User: The target is UDP-N-acetylmuramate--L-alanine ligase from Candidatus Oscillibacter excrementigallinarum, possibly just one domain.

Target sequence: MAKELPYKRVVLAFQPHTYSRTAKLFDRFVEELKLADAAIVAEIYAARETNTIGISSGDLCKKVPGSVYCSNLEQVTDRLRAIAQPGDLVLTVGAGDIYRAGEALLKE

Starting nanobody: QVQLVESGGGLVQAGGSLRLSCAASGYTSNFQYMGWFRQAPGKEREGVAAMFFIFGIPLYADSVKGRFTISRDKGKNTVYLQMDSLKPEDTATYYCAAKDKIGFSLSDLHWGQGTQVTVSS

Structure prediction before any mutation:
């Protein structure tokens, strides 16, 4: 909620959608992830794609110092619980189920 | 040195619309967000809307949801606030603000000088 601005920090949980889209937008995703105070990156949601490119969210994390790779949404939830503090804004961005791991819950 | 320049304020009748803009100039790093605060006489400054540059995520105060829309100029440090269905209680000085990643209090924001919005009944 904007009345609570500024938040202490912005925590981002991001899951890229599809391998081809992630490859196409790779540099943009790196720039976006660098804007967060803490970034958690879930493995690319394949949808119906096969990973013929050989790309992974780990490749994004290599370009964003301090970011954390999670192979699944359970790991995202665990990581959010471990690092989230009162006053944080938690942003969830990307493929379908990432929002279940967290929303702006840290208005708590 | 960062400068924020607001424009678009004025006098409007209730139910009317205004569009505010804010451009950042001078030394600018990648801001985490740009947004709008407002302050009516005798009241504390309150957050109205913000554009988080992380994937262009907007955030609104409940009192303005559905009436105000924040947007940004892609690739620039410029934000706009479209204010529709204005009410007399929206009367205030509107301040543009920007945050880089340092600090988290109101004193840690870069501020514009403000633009007056007056909504008459």
């Amino acid at each position: 909620m904007a009345k609570e601005l500024p938040y202490k920090r912005v925590v981002l949980a991001f899951q890229p959608h599809t391998y081809s889209r992630t490859a196409k937008l790779f540099d943009r995703f790196v720039e976006e992830l660098k804007l967060a105070d803490a970034a958690i990156v879930a493995e690319i949601y394949a949808a119906r794609e096969t990973n013929t490119i050989g790309i992974s969210s780990g490749d994004l994390c290599k370009k964003v110092p301090g970011s954390v790779y999670c192979s699944n949404l359970e790991q995202v939830t665990d990581r959010l619980r471990a690092i989230a503090q009162p006053g944080d804004l938690v942003l969830t961005v990307g493929a379908g189920d990432i929002y279940r791991a967290g929303e702006a819950l840290l208005k708590e | 040195q960062v400068q924020l320049v607001e424009s678009g304020g004025g006098l409007v009748q209730a139910g009317g619309s205004l569009r505010l803009s804010c451009a950042a100039s001078g030394y600018t790093s990648n801001f985490q967000y740009m947004g709008w605060f407002r302050q009516a006489p005798g009241k504390e400054r309150e957050g109205v809307a913000a554009m988080f540059f992380i994937f262009g995520i907007p955030l609104y105060a409940d009192s303005v949801k559905g009436r105000f829309t924040i947007s940004r100029d892609k690739g620039k440090n410029t934000v706009y606030l479209q204010m529709d269905s204005l009410k007399p209680e929206d009367t205030a000085t509107y301040y543009c603000a920007a945050k880089d990643k340092i600090g988290f209090s109101l004193s840690d924001l870069h501020w514009g000088q403000g633009t007056q919005v007056t909504v008459s009944s």

Where is the site?

Reply: It spans the target's N-terminal loop, hydrophobic strand residues including V10, L12 and L91, and the helix and loop from F29 to D37. Numbering is sequential along each chain, including the nanobody. All structures and outcomes here are computed predictions, not measurements.

User: Taking the best design so far as the baseline, where does the binder variant I54L/S105N stand?

Reply: Level with it in predicted binding, so neither mutation stays. In CDR2, leucine keeps isoleucine's contacts with target L12, L35, A36 and L91 but loses V10, a modest change for a similar side chain. Position 105, in CDR3, only grazes the target either way.

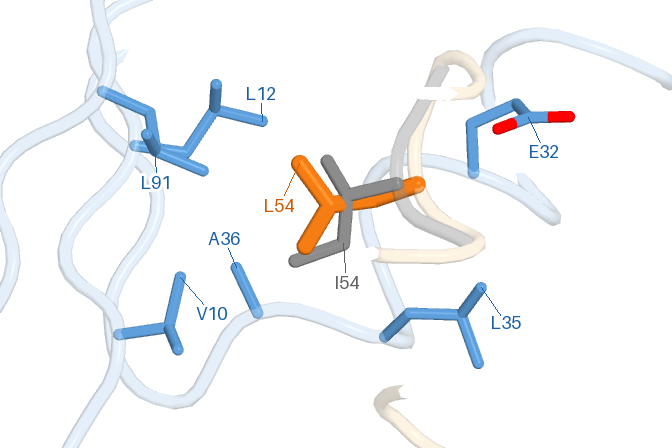
I54L beside target V10, L12, L35 and L91, with the old side chain gray, the new one orange and target residues blue. Here and below, any dashes link polar atoms that lie close in one sampled model; a bond that most other predictions lack is treated as absent in the text.

User: What does I54S/S105I do to the strength of the complex?

Reply: Nothing notable is predicted, and the baseline stands. Serine trades position 54's hydrophobic packing for a hydrogen bond to the target's E32 backbone. Binder F52 gains target L91 and binder F55 gains target L12 and L33, which may compensate. Position 105 stays marginal.

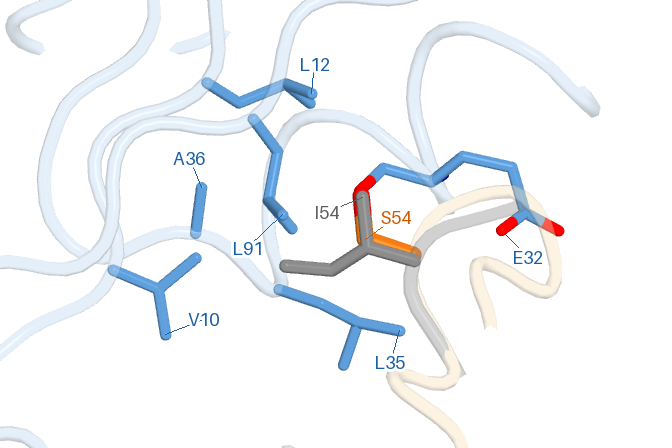
I54S near target L12, E32 and L35.

User: Q32Y/I54Y/F104I: keep or toss?

Reply: Toss; predicted binding worsens greatly, and no reliable pose emerges. Binder Q32, in CDR1, normally hydrogen-bonds to target D37 and the L35 backbone, while binder F104 rests against target K8. Tyrosine may be too bulky at 32 or 54, but the mutations cannot be separated.

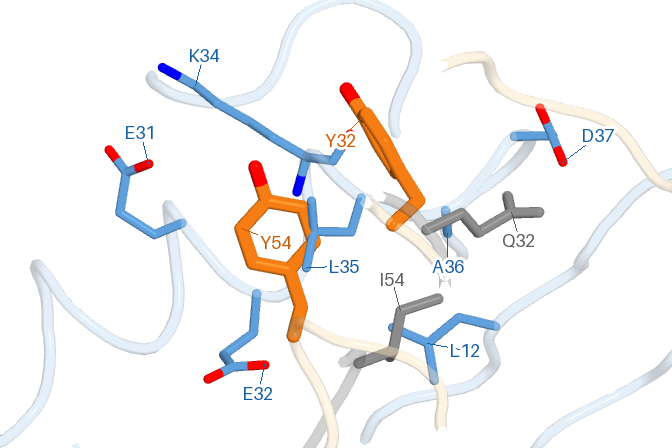
I54Y and Q32Y, overlaid on the baseline pose near target E32, L35 and D37.

User: Would K99L/F104L/S105F make a stronger or weaker binder?

Reply: Much weaker by prediction, with no dependable pose, so it is dropped. These CDR3 positions lie along target P6 to K8, where only binder F104 makes substantial contact. Losing its ring or the lysine's charge could matter.

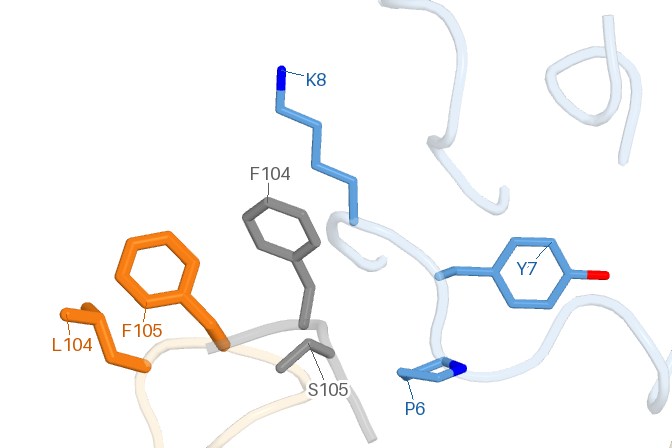
F104L and S105F, overlaid on the baseline pose beside target P6, Y7 and K8.

User: What affinity change is expected for Q32L/F52V/F55Y?

Reply: A large decrease, leaving the pose uncertain and the baseline unchanged. Leucine cannot make binder Q32's hydrogen bonds, and valine shortens binder F52's reach toward target L5, V10 and L89. Tyrosine adds a hydroxyl where binder F55 nestles among target F14, F29 and V93. Any of these could contribute.

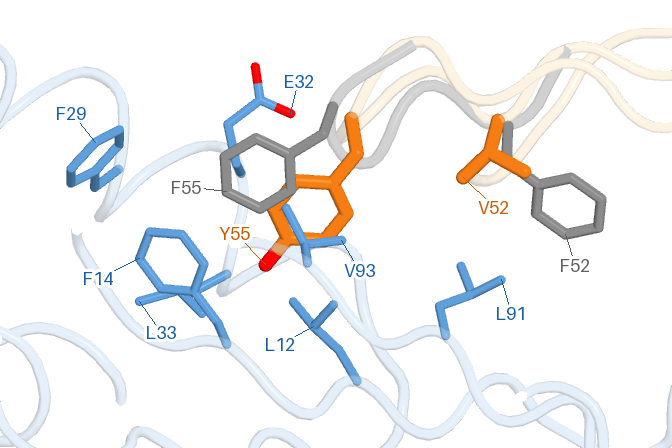
F55Y and F52V, overlaid on the baseline pose near target F14, F29 and L91.

User: How does N30L/A50R compare with the baseline?

Reply: It falls behind in predicted binding and is discarded. Binder N30 lies against target L35, and binder A50 just reaches target L5. A long, charged arginine may fit poorly there, though no trustworthy pose shows it.

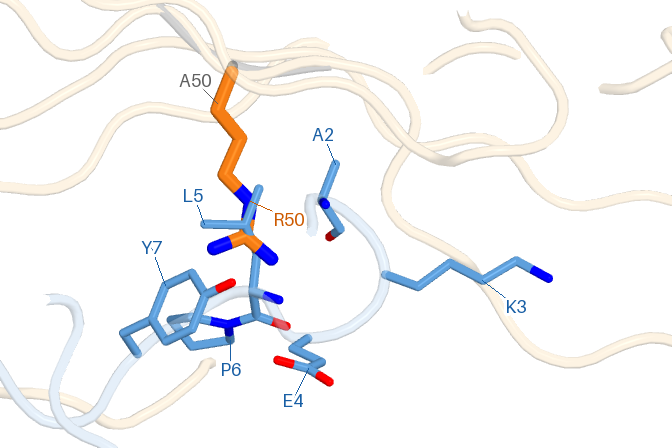
A50R, overlaid on the baseline pose by target K3, L5 and Y7.

User: What does F31V/D100S do to the complex?

Reply: It is predicted to strengthen it, and becomes the baseline. Position 31 only brushes target L35, and 100 has no steady contact, before or after. The effect may be indirect: binder Y33 gains target V10 and a hydrogen bond to the Y7 backbone, and binder Q32 packs against target L35, although binder F52 loses target L5.

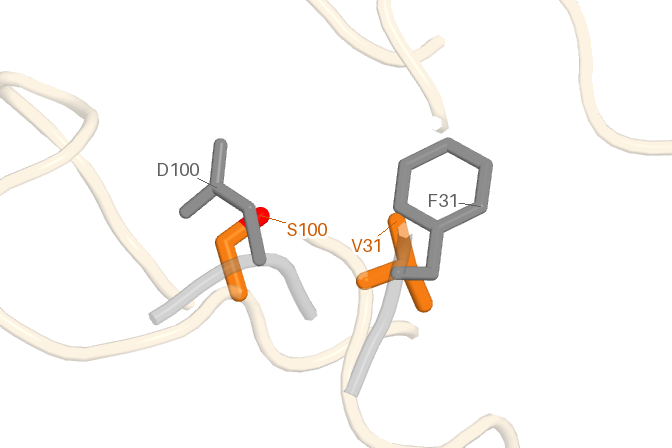
F31V and D100S, with no target residue close enough to draw.

User: Keep or toss F52W/F55W?

Reply: Toss; modelled binding is far worse, without a credible pose. Binder F52 now sits against target Y7, V10, L89 and L91, and binder F55 is also well surrounded. Two tryptophans probably need more room than these surfaces offer.

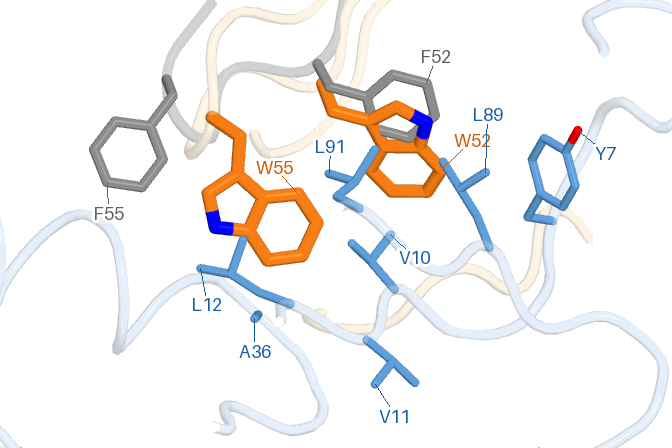
F52W and F55W, overlaid on the baseline pose near target V10, L12 and L91.

User: Stronger or weaker with F52V/K101L?

Reply: Stronger, as predicted, making this the new baseline. Valine only skims target L89 and L91, where phenylalanine packed. Leucine loses lysine's hydrogen bond to the target's K34 backbone but still lies against D37. These thinner contacts don't explain the gain. F52V is tolerable here, which casts suspicion on Q32L or F55Y in the earlier variant.

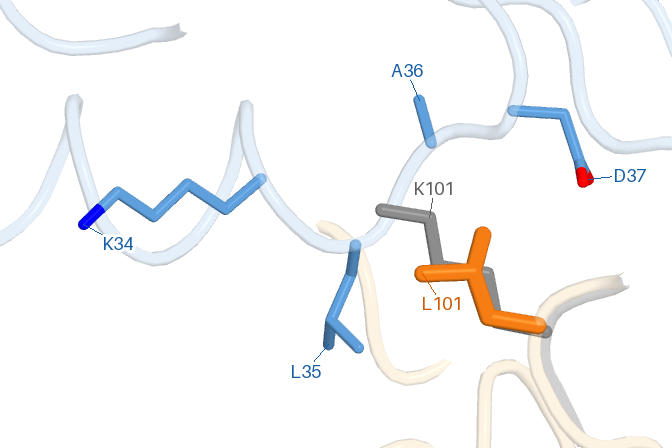
K101L beside target K34, L35 and D37.

User: What is the expected affinity change for V52L/F55G/L101K?

Reply: A decrease, so the baseline holds. Leucine packs on target L89 and L91, and lysine restores its backbone hydrogen bond. Glycine keeps the backbone bond to target E32 but forfeits the ring's packing on F14, F29, E32 and V93. Binder Y33, I54 and I57 also lose contacts, suggesting that the ring steadies its surroundings.

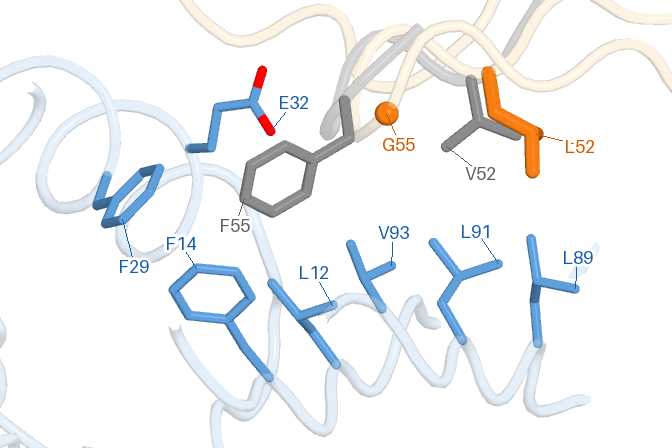
F55G and V52L near target F14, F29, L89 and L91.

User: Where does A50G/I57F stand?

Reply: Far behind the baseline in predicted binding, with no settled pose, and it is dropped. Binder A50 now packs against target L5, and binder I57 against target L91. Glycine removes the first contact, while phenylalanine may crowd the second.

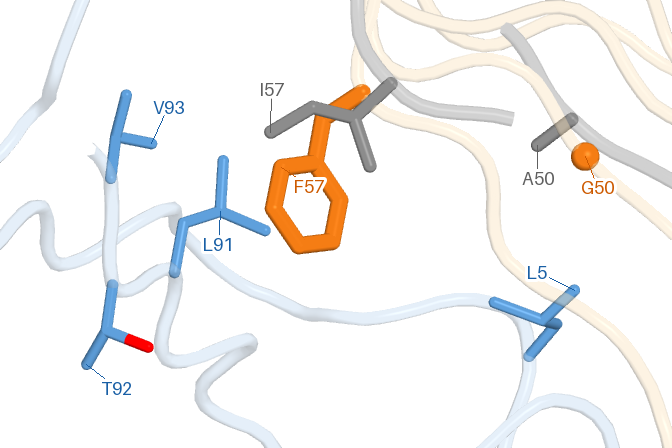
I57F and A50G near target L5, L91 and V93.

User: How does S29D/Y33I affect the strength of the complex?

Reply: It weakens it sharply in the prediction, giving no reliable pose, so neither mutation stays. Binder S29 is peripheral, but binder Y33 covers target L5 and V10 and hydrogen-bonds to the Y7 backbone. Isoleucine has neither ring nor hydroxyl, making it the likelier cause.

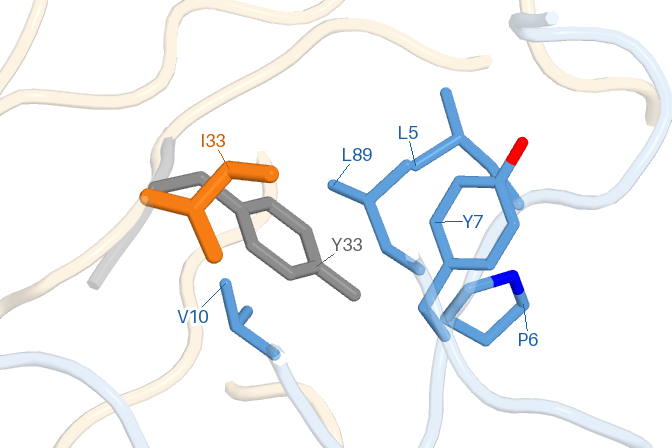
Y33I, overlaid on the baseline pose among target L5, Y7 and V10.

User: F53Y/K99L: keep or toss?

Reply: Toss; computed binding drops steeply and the pose is unresolved. Binder F53 hardly meets the target, whereas binder K99 now packs against target K8 and hydrogen-bonds to its backbone. Leucine's side chain cannot donate that bond. Both variants containing K99L fare badly, though neither isolates it.

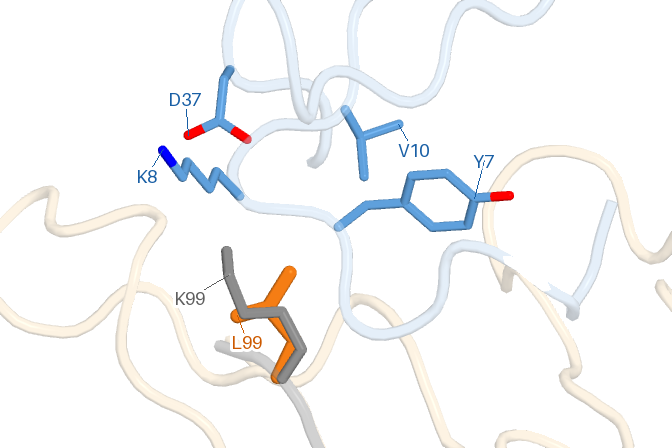
K99L, overlaid on the baseline pose near target Y7, K8 and D37.

User: Would I102N/F104H/S105G bind more strongly or more weakly?

Reply: More strongly, by prediction, and all three join the baseline. Position 102 eases off target D37, 104 has no steady contact before or after, and G105 just reaches target K8. The contacts offer little explanation, though a more polar, flexible CDR3 may suit this charged edge.

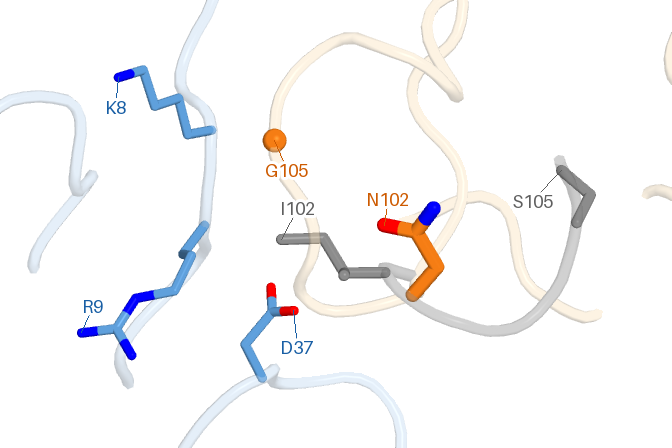
I102N and S105G near target K8, R9 and D37.

User: What affinity change is expected from F55G/L106F?

Reply: A decrease, so it is set aside. Glycine again gives up the ring's packing, and binder I54 and I57 again lose target V10 and L91, respectively. At 106, phenylalanine loses leucine's contacts with target P6 and K8. Both losses plausibly count.

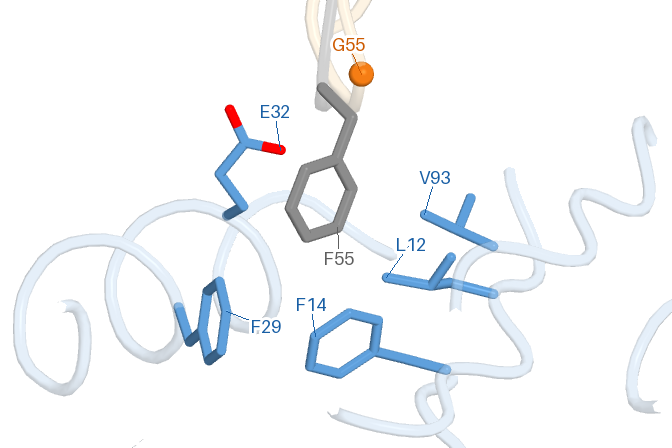
F55G beside target F14, F29, E32 and V93.

User: Where does V52A/F53Y stand relative to the baseline?

Reply: Behind it in predicted binding, so it is not kept. Alanine, like valine, only skims target L89 and L91, and tyrosine loses a faint touch on target L35. Binder K99 stops packing on target K8, while binder Y33 gains packing on target Y7. These small shifts leave the cause unclear.

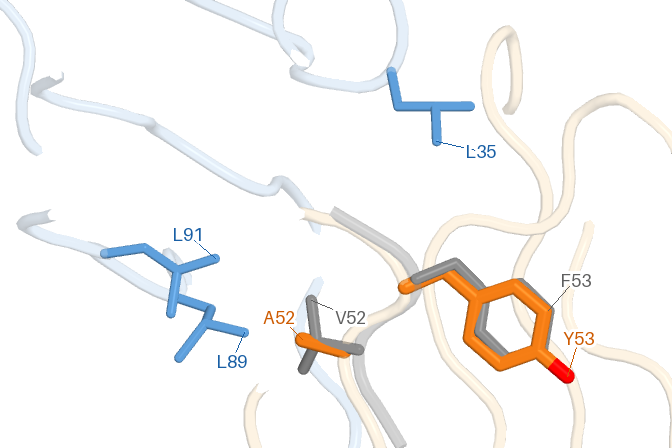
V52A and F53Y near target L35, L89 and L91.

User: Which design is best overall?

Reply: The one carrying F31V/F52V/D100S/K101L/I102N/F104H/S105G, which is predicted to bind far better than the start, with a confidently modelled interface.

Final sequence: QVQLVESGGGLVQAGGSLRLSCAASGYTSNVQYMGWFRQAPGKEREGVAAMVFIFGIPLYADSVKGRFTISRDKGKNTVYLQMDSLKPEDTATYYCAAKSLNGHGLSDLHWGQGTQVTVSS

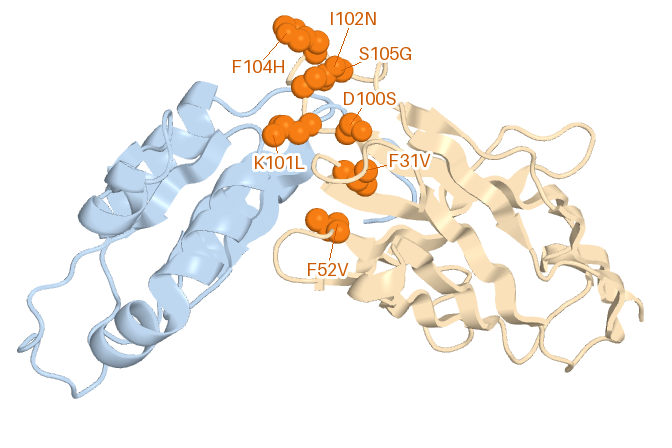
The final complex, with the target pale blue, the binder pale orange and side chains that differ from the start as orange spheres.

User: What does this target want from a binder?

Reply: The predictions favor a hydrophobic CDR2 flanked by hydrogen bonds to the target's backbone. Binder F55 supplies a plain aromatic ring for target F14, F29 and V93, and binder I57 an aliphatic chain for target L91. Position 54 packs broadly as isoleucine, yet accepts leucine or serine. Valine suffices at 52.

The polar anchors are binder Q32, reaching target L35 and D37, binder Y33, reaching target Y7, and binder K99, reaching target K8. Binder F37, A50, L106 and L109 provide nonpolar cover for target L5 and P6, while binder L101 rests on target L35 and D37.

The predictions also favor smaller or more polar residues at the peripheral positions 31, 100, 102, 104 and 105. They disfavor replacing the anchors, removing or enlarging the ring at 55, and adding bulky aromatics within CDR2. Because every variant combines mutations, each single-position preference remains an inference.